Side-chain substitutions in a nanobody against a metallo-beta-lactamase domain protein

The target is a metallo-beta-lactamase domain-containing protein from Actinomycetes: MTSTLIHGERDAALVDPPFTHDQIAEVGDWIEASGKRLRYVYVTHGHGDHWFGTGELLKRFPGATVYATEGTITVMREQATTGRAQLWDKQWPGLIPDSPVLAEPVPADGFELEGDVLRAVETGHTDTDHTTVLHVPSTGLVIAGDVAYNGVHQYFLEGADGGLDALDQVEALDPTAVVAGHKNTALPDSPAVLDQTRRYLRDVAELLDTCSNARDFFDEMLRRHPDRLNPGPVWYGAVALLGE

The starting nanobody, numbered sequentially along its chain, is: QVQLVESGGGLVQPGGSLRLSCAASGFIFSKSAMNWVRQPPGKGLEWVSGIMGVIGYKTYADSVEGRFTIIRDNDKKMVYLQMTSLKTEDTAVYYCAKDLDEMGGFSRGPSDLYSEGQGTQVTVSS

In silico complex, binder last:
Amino acid sequence: MTSTLIHGERDAALVDPPFTHDQIAEVGDWIEASGKRLRYVYVTHGHGDHWFGTGELLKRFPGATVYATEGTITVMREQATTGRAQLWDKQWPGLIPDSPVLAEPVPADGFELEGDVLRAVETGHTDTDHTTVLHVPSTGLVIAGDVAYNGVHQYFLEGADGGLDALDQVEALDPTAVVAGHKNTALPDSPAVLDQTRRYLRDVAELLDTCSNARDFFDEMLRRHPDRLNPGPVWYGAVALLGE
Amino acid sequence: QVQLVESGGGLVQPGGSLRLSCAASGFIFSKSAMNWVRQPPGKGLEWVSGIMGVIGYKTYADSVEGRFTIIRDNDKKMVYLQMTSLKTEDTAVYYCAKDLDEMGGFSRGPSDLYSEGQGTQVTVSS
């Protein structure tokens, strides 16, 4: 998953902190090395890998405010309680901080970093409820969270339609740069990732109509997208939609 | 706690073979993608191979494809790296790593991996 530091001359906002002790320590070192004062943390959606590090981060940077939309906060509560017990702590025992900090509701008009407005844009249901992106209108930056995937295979557990609708909303913002929620770090944060994500989801939709089993779907997606990393999401999406 | 213990390294001549082992405990092994990464002398970590949880899909770095095989045993919670046709450039400390993907996928980058072991030294020399 991708964490993004937005900064001006003095102040910074972090988008989507990671979830393990070691990852958040590395992000903390990165923020300190920037020389900026951390004012805000924004959470694009409620999956724990985008926010469970907030408690450790706030111990290190106590002046920061954690923002998310009301819908995202609802998912965050579920992830921190039922999600911890059923998934996160079973899969990563001892790796995840004990006391993540929930977000406060983001202001409807957005919030300001050194006079520039950062605005939450709701993009609806994708593979999780209440997905948002963070838009910086003054620069044309969009931090897309899991609406965009850059050079990696992506989740589509409920099909392609929600993701395609979310891409329409992000494209309507006319961004000049897009930071995907998951990316190959060798690739630039180009707005071209939106069209690449769209084409990927169209392949998903086509193959759901033409493939009768998860293995044929998985093999064909990998054949069509040989340069994308992390093929696990393809298998889980195929099983969720076509059965084993 | 997640524990990963590497073994099986040693000194071998070019063209030789070794099998590395990793004993894993403290997590749901069968659903986790597992990887091998290595650190050559004086260099950073580089990814070598990965194996998906569940269906066991395997992938390899270009430099080792055709020579190395990754294998998992879910019953014993073990992952192996069978190395053949070893070259001097394969000299490195080899680490076993757990993928940090929540759905049990795998990564080709070290920053998306968790490794805590001391590693096992492989030296390929005449």
């Amino acid at each position: 998953m991708t964490s993004t530091l937005i900064h001006g001359e003095r102040d910074a906002a972090l988008v989507d902190p990671p979830f393990t002790h070691d990852q958040i320590a590395e992000v903390g070192d990165w923020i300190e090395a920037s020389g900026k004062r951390l004012r805000y943390v924004y959470v694009t959606h409620g999956h724990g890998d985008h926010w469970f590090g907030t408690g450790e981060l706030l111990k290190r940077f106590p002046g920061a405010t954690v923002y998310a939309t009301e819908g995202t906060i609802t998912v965050m509560r579920e992830q921190a309680t039922t999600g911890r017990a059923q998934l996160w702590d079973k899969q990563w025992p001892g790796l995840i901080p004990d006391s993540p900090v929930l977000a406060e509701p983001v202001p409807a008009d957005g919030f300001e970093l050194e006079g520039d407005v950062l605005r939450a844009v709701e993009t609806g249901h994708t593979d999780t409820d209440h997905t948002t992106v963070l838009h910086v209108p003054s620069t044309g930056l969009v931090i897309a969270g899991d609406v965009a995937y850059n050079g990696v295979h992506q989740y589509f557990l409920e099909g392609a339609d929600g993701g395609l609708d979310a891409l329409d909303q992000v494209e309507a913002l006319d961004p000049t740069a897009v930071v995907a929620g998951h990316k190959n770090t060798a690739l630039p944060d180009s707005p071209a990732v939106l069209d690449q994500t769209r084409r990927y989801l169209r392949d998903v939709a086509e193959l759901l109509d033409t493939c009768s089993n998860a293995r044929d779907f998985f093999d064909e997606m990998l054949r069509r997208h040989p340069d994308r990393l992390n093929p696990g999401p393809v298998w889980y999406g195929a099983v969720a939609l076509l059965g084993e | 706690q997640v524990q990963l213990v590497e073994s099986g390294g040693g000194l071998v001549q070019p063209g030789g073979s070794l099998r590395l082992s990793c004993a894993a405990s403290g997590f749901i092994f069968s659903k986790s993608a597992m990887n091998w990464v290595r650190q050559p002398p004086g260099k950073g970590l580089e990814w070598v191979s990965g194996i998906m949880g569940v269906i066991g899909y395997k992938t390899y770095a270009d430099s080792v494809e055709g020579r190395f095989t990754i294998i998992r045993d879910n019953d014993k919670k073990m992952v192996y790296l069978q190395m053949t046709s070893l070259k001097t450039e394969d000299t490195a400390v080899y680490y076993c790593a757990k993928d940090l993907d929540e759905m049990g996928g795998f990564s080709r980058g070290p920053s998306d991996l968790y490794s805590e072991g001391q590693g096992t030294q492989v030296t390929v020399s005449s």

Every structure and binding outcome here is a prediction about the interface, and none has been checked by experiment.

Q: What happens with leucine in place of Phe106, in the binder's third antigen-binding loop (CDR3)?

A: The mutant is predicted to bind more tightly. Both side chains rest against target Pro231, and both residues hydrogen-bond to target Asn230, but leucine adds a bond between the two backbones. The smaller side chain may let the loop settle into better alignment. This mutant becomes the running best.

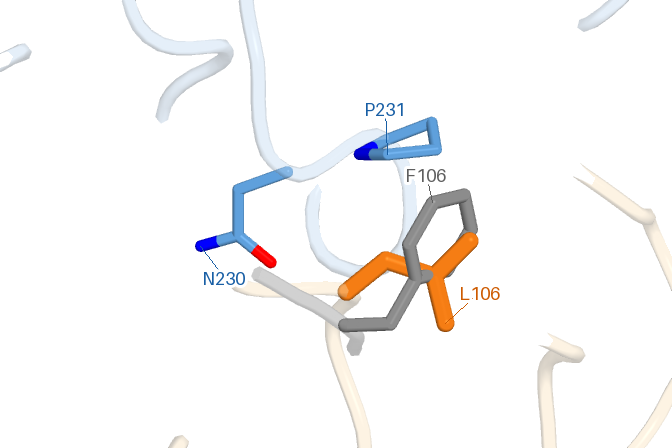
Leucine (orange) in place of binder Phe106 (gray), with target Asn230 and Pro231 in blue. Dashes in these pictures mark polar contacts in a single prediction; the text goes by what most predictions agree on, which may be fewer bonds.

Q: What about leucine in place of Asp112, further along CDR3?

A: Computed binding goes down, so aspartate stays. Either residue only grazes target Met1, and the contacts do not explain the loss.

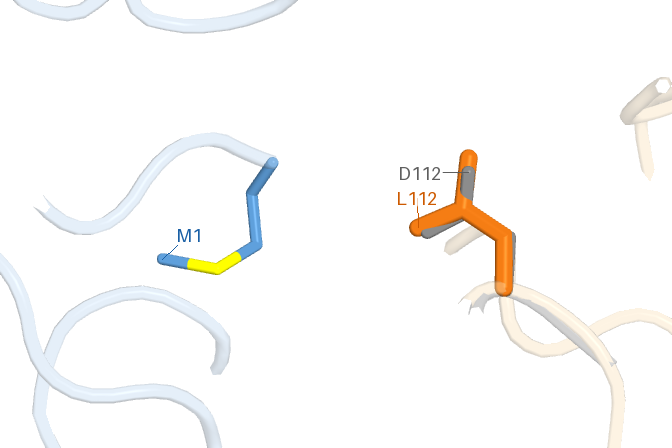
Leucine in place of binder Asp112, with target Met1.

Q: How does the binder fare with alanine in place of Asp101, early in CDR3?

A: It is predicted to bind more weakly. Aspartate hydrogen-bonds to target Tyr155, whereas alanine merely brushes target Trp92 and Asn230. The neighbors shift too: a backbone bond to Tyr155 passes from binder Met103 to Glu102, binder Asp99 loses its bond to target Trp92, and Glu102 comes away from target Trp88. Aspartate may help position this stretch in a way a methyl group cannot, and it is retained.

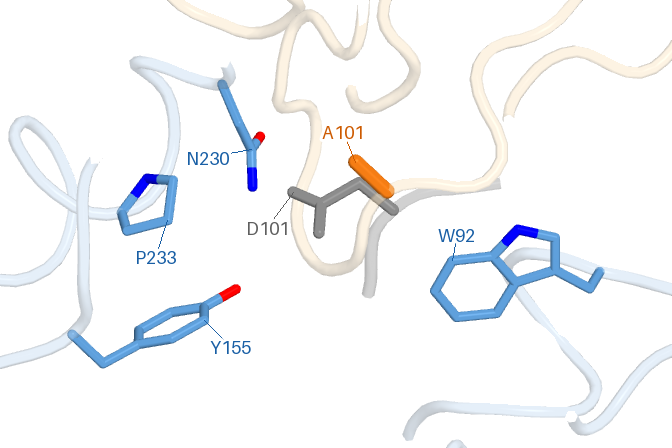
Alanine in place of binder Asp101, with target Trp92, Tyr155, Asn230 and Pro233.

Q: What follows from aspartate in place of Ile55, in the binder's CDR2?

A: The mutant is far less likely to bind, by the model. Isoleucine lies against Phe218 and Trp235, aromatic residues on target helices, and with aspartate the nanobody cannot be placed reliably. A charged group probably pays heavily for shedding water against these nonpolar rings. Ile55 stays.

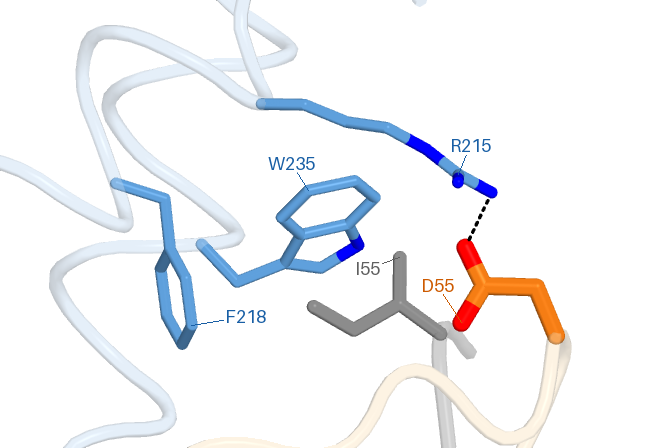
Aspartate in place of binder Ile55, with target Arg215, Phe218 and Trp235.

Q: What do glutamate in place of Lys31, in CDR1, and aspartate in place of Gly109, in CDR3, do together?

A: They are predicted to stabilize the complex. Lys31 only skims target Gln91 and Tyr236, while glutamate hydrogen-bonds to Gln91, whose amide is a natural partner for a carboxylate. Asp109 just reaches target Thr185, where glycine has no lasting contact.

Elsewhere, binder Val2 gains a backbone bond with target Pro93, and binder Lys98 and Leu100 settle against target Trp92, although binder Met103 loses its backbone bonds to target Tyr155 and Tyr236. Neither substitution can be credited alone, and both enter the running best.

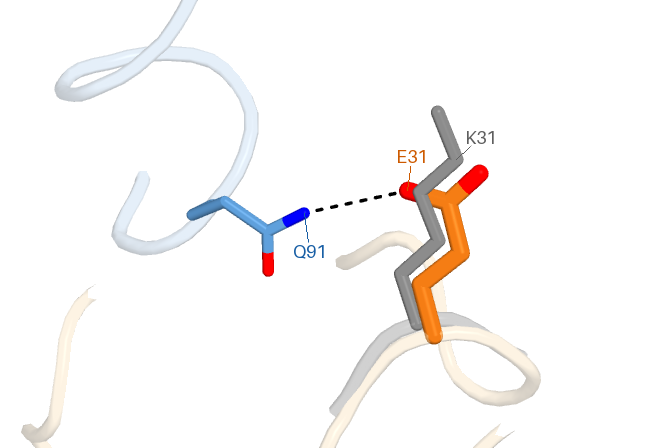
Glutamate in place of binder Lys31, with target Gln91.

Q: What is the effect of valine in place of Lys98, at the base of CDR3, with proline in place of Glu102, within that loop?

A: Computed binding goes up. Valine gives up lysine's hydrogen bond to the backbone of target Gln91 and most of its contact with target Trp92. Proline loses glutamate's bond to target His47 but still nestles against target Leu87, Trp88 and Trp92, and it removes a negative charge from beside target Asp49. An uncharged ring plausibly suits that setting, though the pairing leaves the cause open.

Binder Ile28, Ser32 and Gly105 also gain contacts with target Lys90, Gln91 and Gly232, respectively, while binder Val2 and Phe27 leave target Pro93. Both substitutions are carried forward.

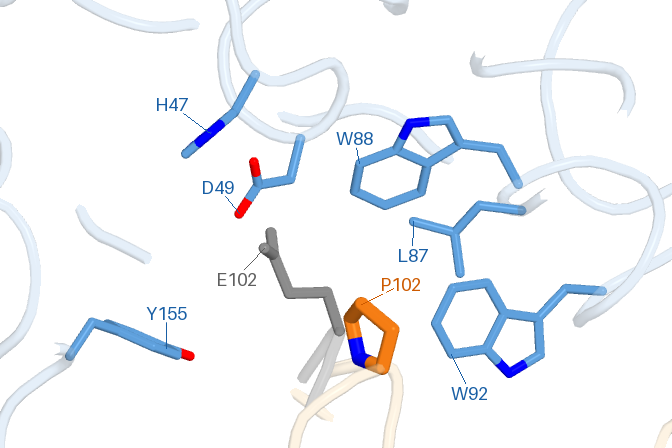
Proline in place of binder Glu102, with target His47, Asp49, Leu87, Trp88 and Trp92.

Q: How does CDR3 respond to phenylalanine in place of Leu100 and isoleucine in place of Leu106?

A: The mutant is predicted to bind much more weakly. In the running best, Leu100 fits against target Phe19, Thr20 and Trp92, and Leu106 meets target Asn230 and Pro231. The mutant has no dependable bound arrangement. Both new residues are hydrophobic, so shape is the likely problem, whether the larger ring or the branch next to the backbone. Both leucines remain.

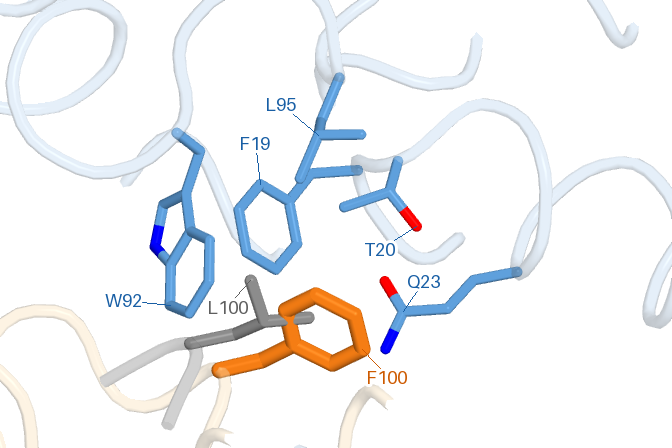
Phenylalanine in place of binder Leu100, with target Phe19, Thr20, Gln23, Trp92 and Leu95.

Q: And threonine in place of Gly105, midway along CDR3?

A: This is predicted to destabilize the complex. Threonine touches target Gly232 and Pro233, but glycine's backbone bond with Gly232 disappears. So do the backbone bond of binder Leu106 and the packing of binder Ser107, both with target Asn230. Having no side chain probably lets glycine bring the two main chains close, and it is kept.

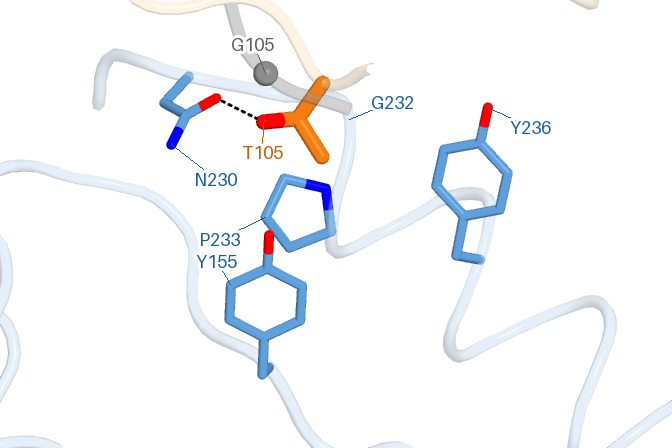
Threonine in place of binder Gly105, with target Asn230, Gly232 and Pro233.

Q: What comes of isoleucine in place of Asp101 and histidine in place of Met103, both in CDR3?

A: Computed binding is about the same. Isoleucine trades the hydrogen bond to target Tyr155 for glancing contacts, while the backbone of binder Pro102 picks up a bond to that tyrosine. Methionine lies against target Tyr155, Leu157 and Tyr236; histidine meets target Leu87 and Tyr236 and hydrogen-bonds to the latter. Gains and losses may cancel, and the running best is unchanged.

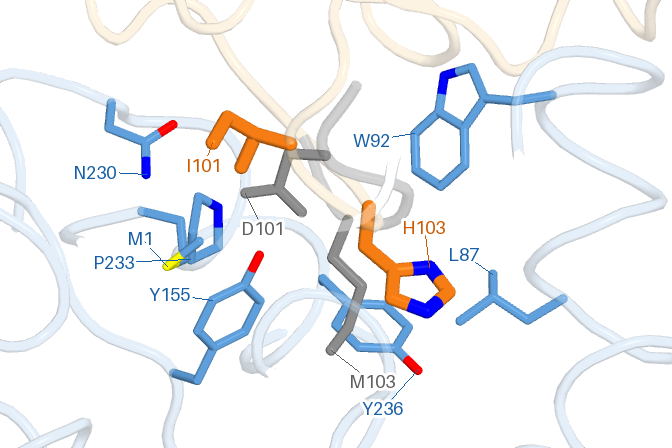
Isoleucine in place of binder Asp101 and histidine in place of Met103, with target Leu87, Tyr155 and Tyr236.

Q: What about glutamate in place of Leu100 and asparagine in place of Tyr114, near opposite ends of CDR3?

A: Computed binding falls steeply. Leucine's contacts with target Phe19, Thr20 and Trp92 are largely nonpolar, as is tyrosine's with target Leu95, and the mutant yields no trustworthy complex. Polar replacements probably suit these surfaces poorly, though their separate costs are unknown. Neither is adopted.

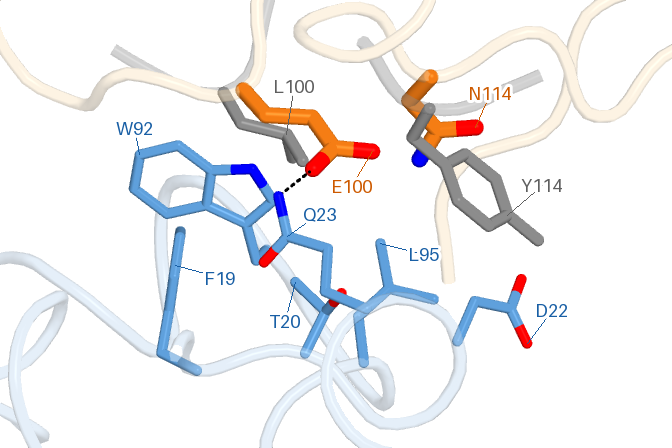
Glutamate in place of binder Leu100 and asparagine in place of Tyr114, with target Phe19, Thr20, Trp92 and Leu95.

Q: How does the binder do with alanine in place of Pro102 and proline in place of Leu106?

A: It is predicted to bind about as tightly as before. Alanine contacts target Gln91 instead of Leu87, Trp88 and Trp92, while the new proline preserves leucine's backbone bond with target Asn230 and its contact with Pro231. Binder Ile28 and Ser107 lose their packing. The contacts do not show why these losses cost so little. The running best keeps Pro102 and Leu106.

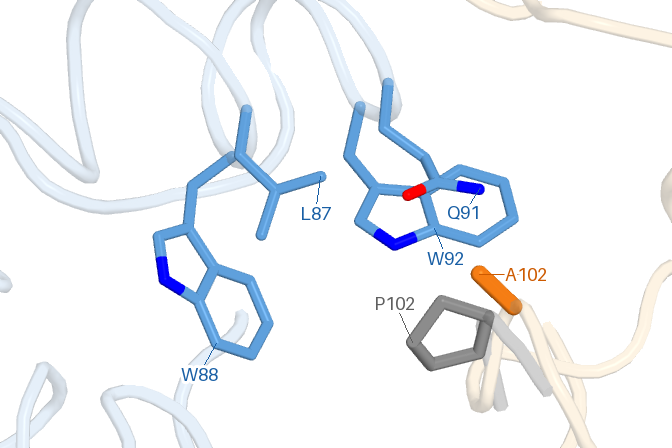
Alanine in place of binder Pro102, with target Leu87, Trp88, Gln91 and Trp92.

Q: What happens with phenylalanine in place of Asp99 and tryptophan in place of Asp101, early in CDR3?

A: The mutant is less likely to bind, by the model. Asp99 hardly reaches target Trp92, whereas phenylalanine makes a backbone bond to it and leans on target Asn230. Tryptophan exchanges the hydrogen bond to target Tyr155 for broad contact with target Val152, Tyr155, His182, Asn230 and Pro233.

Other contacts appear too, but binder Ser32 and Gly105 lose their hydrogen bonds and Ser107 its packing. The bulky rings may gain surface by displacing well-seated neighbors. Both aspartates stay.

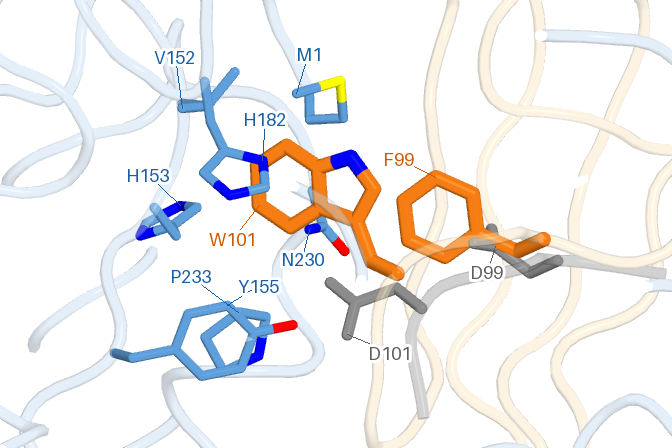
Phenylalanine in place of binder Asp99 and tryptophan in place of Asp101, with target Val152, Tyr155, His182, Asn230 and Pro233.

Q: What does isoleucine do in place of both Leu100 and Ser107 of the binder?

A: It is predicted to destabilize the complex greatly. Ile100 still meets target Phe19 and Trp92 but contacts Gln23 instead of Thr20, and Ile107 rests on target Asn230 as serine does. Backbone bonds are lost between binder Gly105 and target Gly232, and between binder Ser111 and target Gln23. Branching near the main chain may distort the loop at either site, though these modest shifts hardly explain so large a drop. The mutant is set aside.

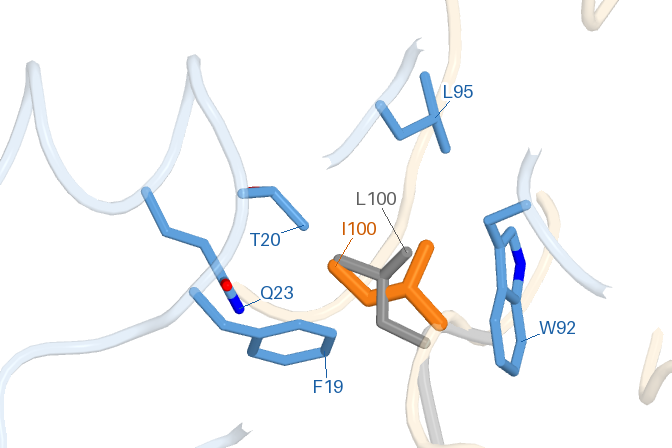
Isoleucine in place of binder Leu100, with target Phe19, Thr20, Gln23 and Trp92.

Q: What is the result of serine in place of Met52, in CDR2?

A: The mutant is predicted to bind far more weakly. Methionine spans target Phe218, Gly232 and Trp235, and with serine no reliable binding position emerges. A short, polar side chain probably leaves this aromatic patch unfilled. Met52 remains.

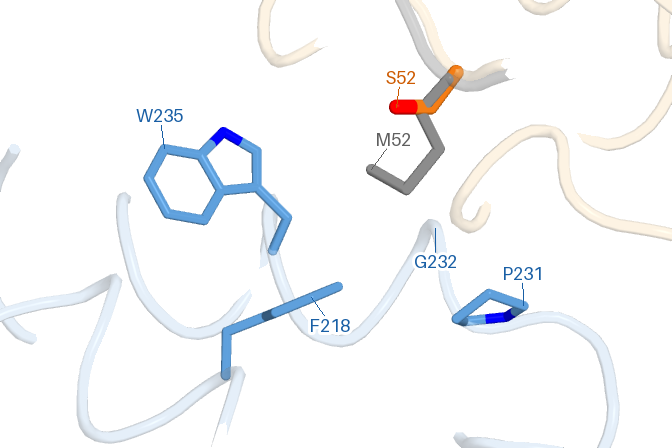
Serine in place of binder Met52, laid onto the earlier design's pose, with target Phe218, Pro231, Gly232 and Trp235.

Q: How about asparagine in place of Ser107 with alanine in place of Tyr114, both in CDR3?

A: Computed binding goes down. Asparagine maintains the contact with target Asn230, but alanine loses tyrosine's hold on target Leu95, and binder Glu116 now sits near the similarly charged target Asp22. Lost packing and repulsion could both contribute, and an effect of asparagine cannot be excluded. Neither substitution is kept.

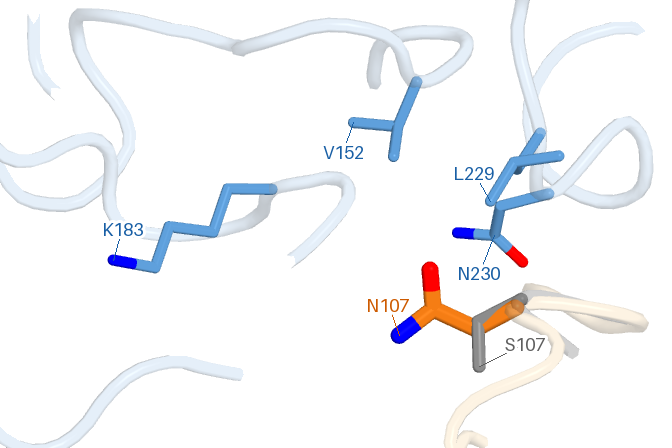
Asparagine in place of binder Ser107, with target Val152, Lys183, Leu229 and Asn230.

The best design overall carries Glu31, Val98, Pro102, Leu106 and Asp109, and is predicted to bind far more tightly than the start, with a confidently modelled interface: QVQLVESGGGLVQPGGSLRLSCAASGFIFSESAMNWVRQPPGKGLEWVSGIMGVIGYKTYADSVEGRFTIIRDNDKKMVYLQMTSLKTEDTAVYYCAVDLDPMGGLSRDPSDLYSEGQGTQVTVSS

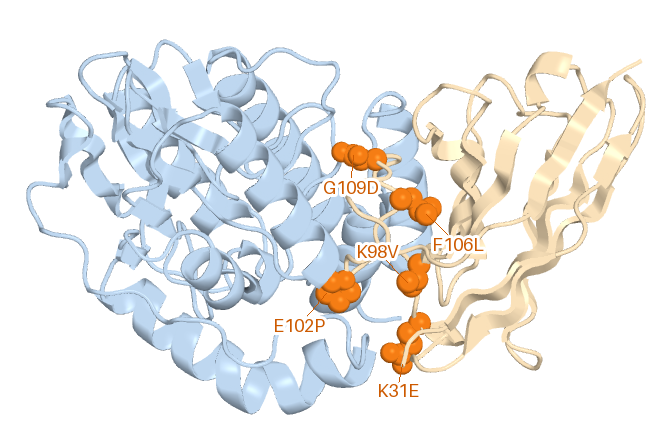
The whole final complex, with the target pale blue, the binder pale orange and the side chains that differ from the start as orange spheres.

For this target, the predictions favor hydrophobic side chains on two patches. Binder Met52, Ile55 and Tyr57 cover the surface around target Phe218 and Trp235, while binder Leu100, Pro102 and Tyr114 cover the region of target Phe19, Trp88, Trp92 and Leu95. Leucine is the safest choice at 100, since every mutant replacing it fares far worse, though each carries a second substitution.

They also favor close backbone pairing with target Asn230 and Gly232, supported by glycine at binder position 105 and leucine, or possibly proline, at 106. Hydrogen bonds from binder Asp101 to target Tyr155 and from binder Ser32 to target Gln91 complete the fit, and positions 101 to 103 tolerate some paired changes. The predictions advise against a small polar residue at 52, a negative charge at 55, alanine alone at 101, and extra bulk that gains contact at the expense of the loop's backbone bonds.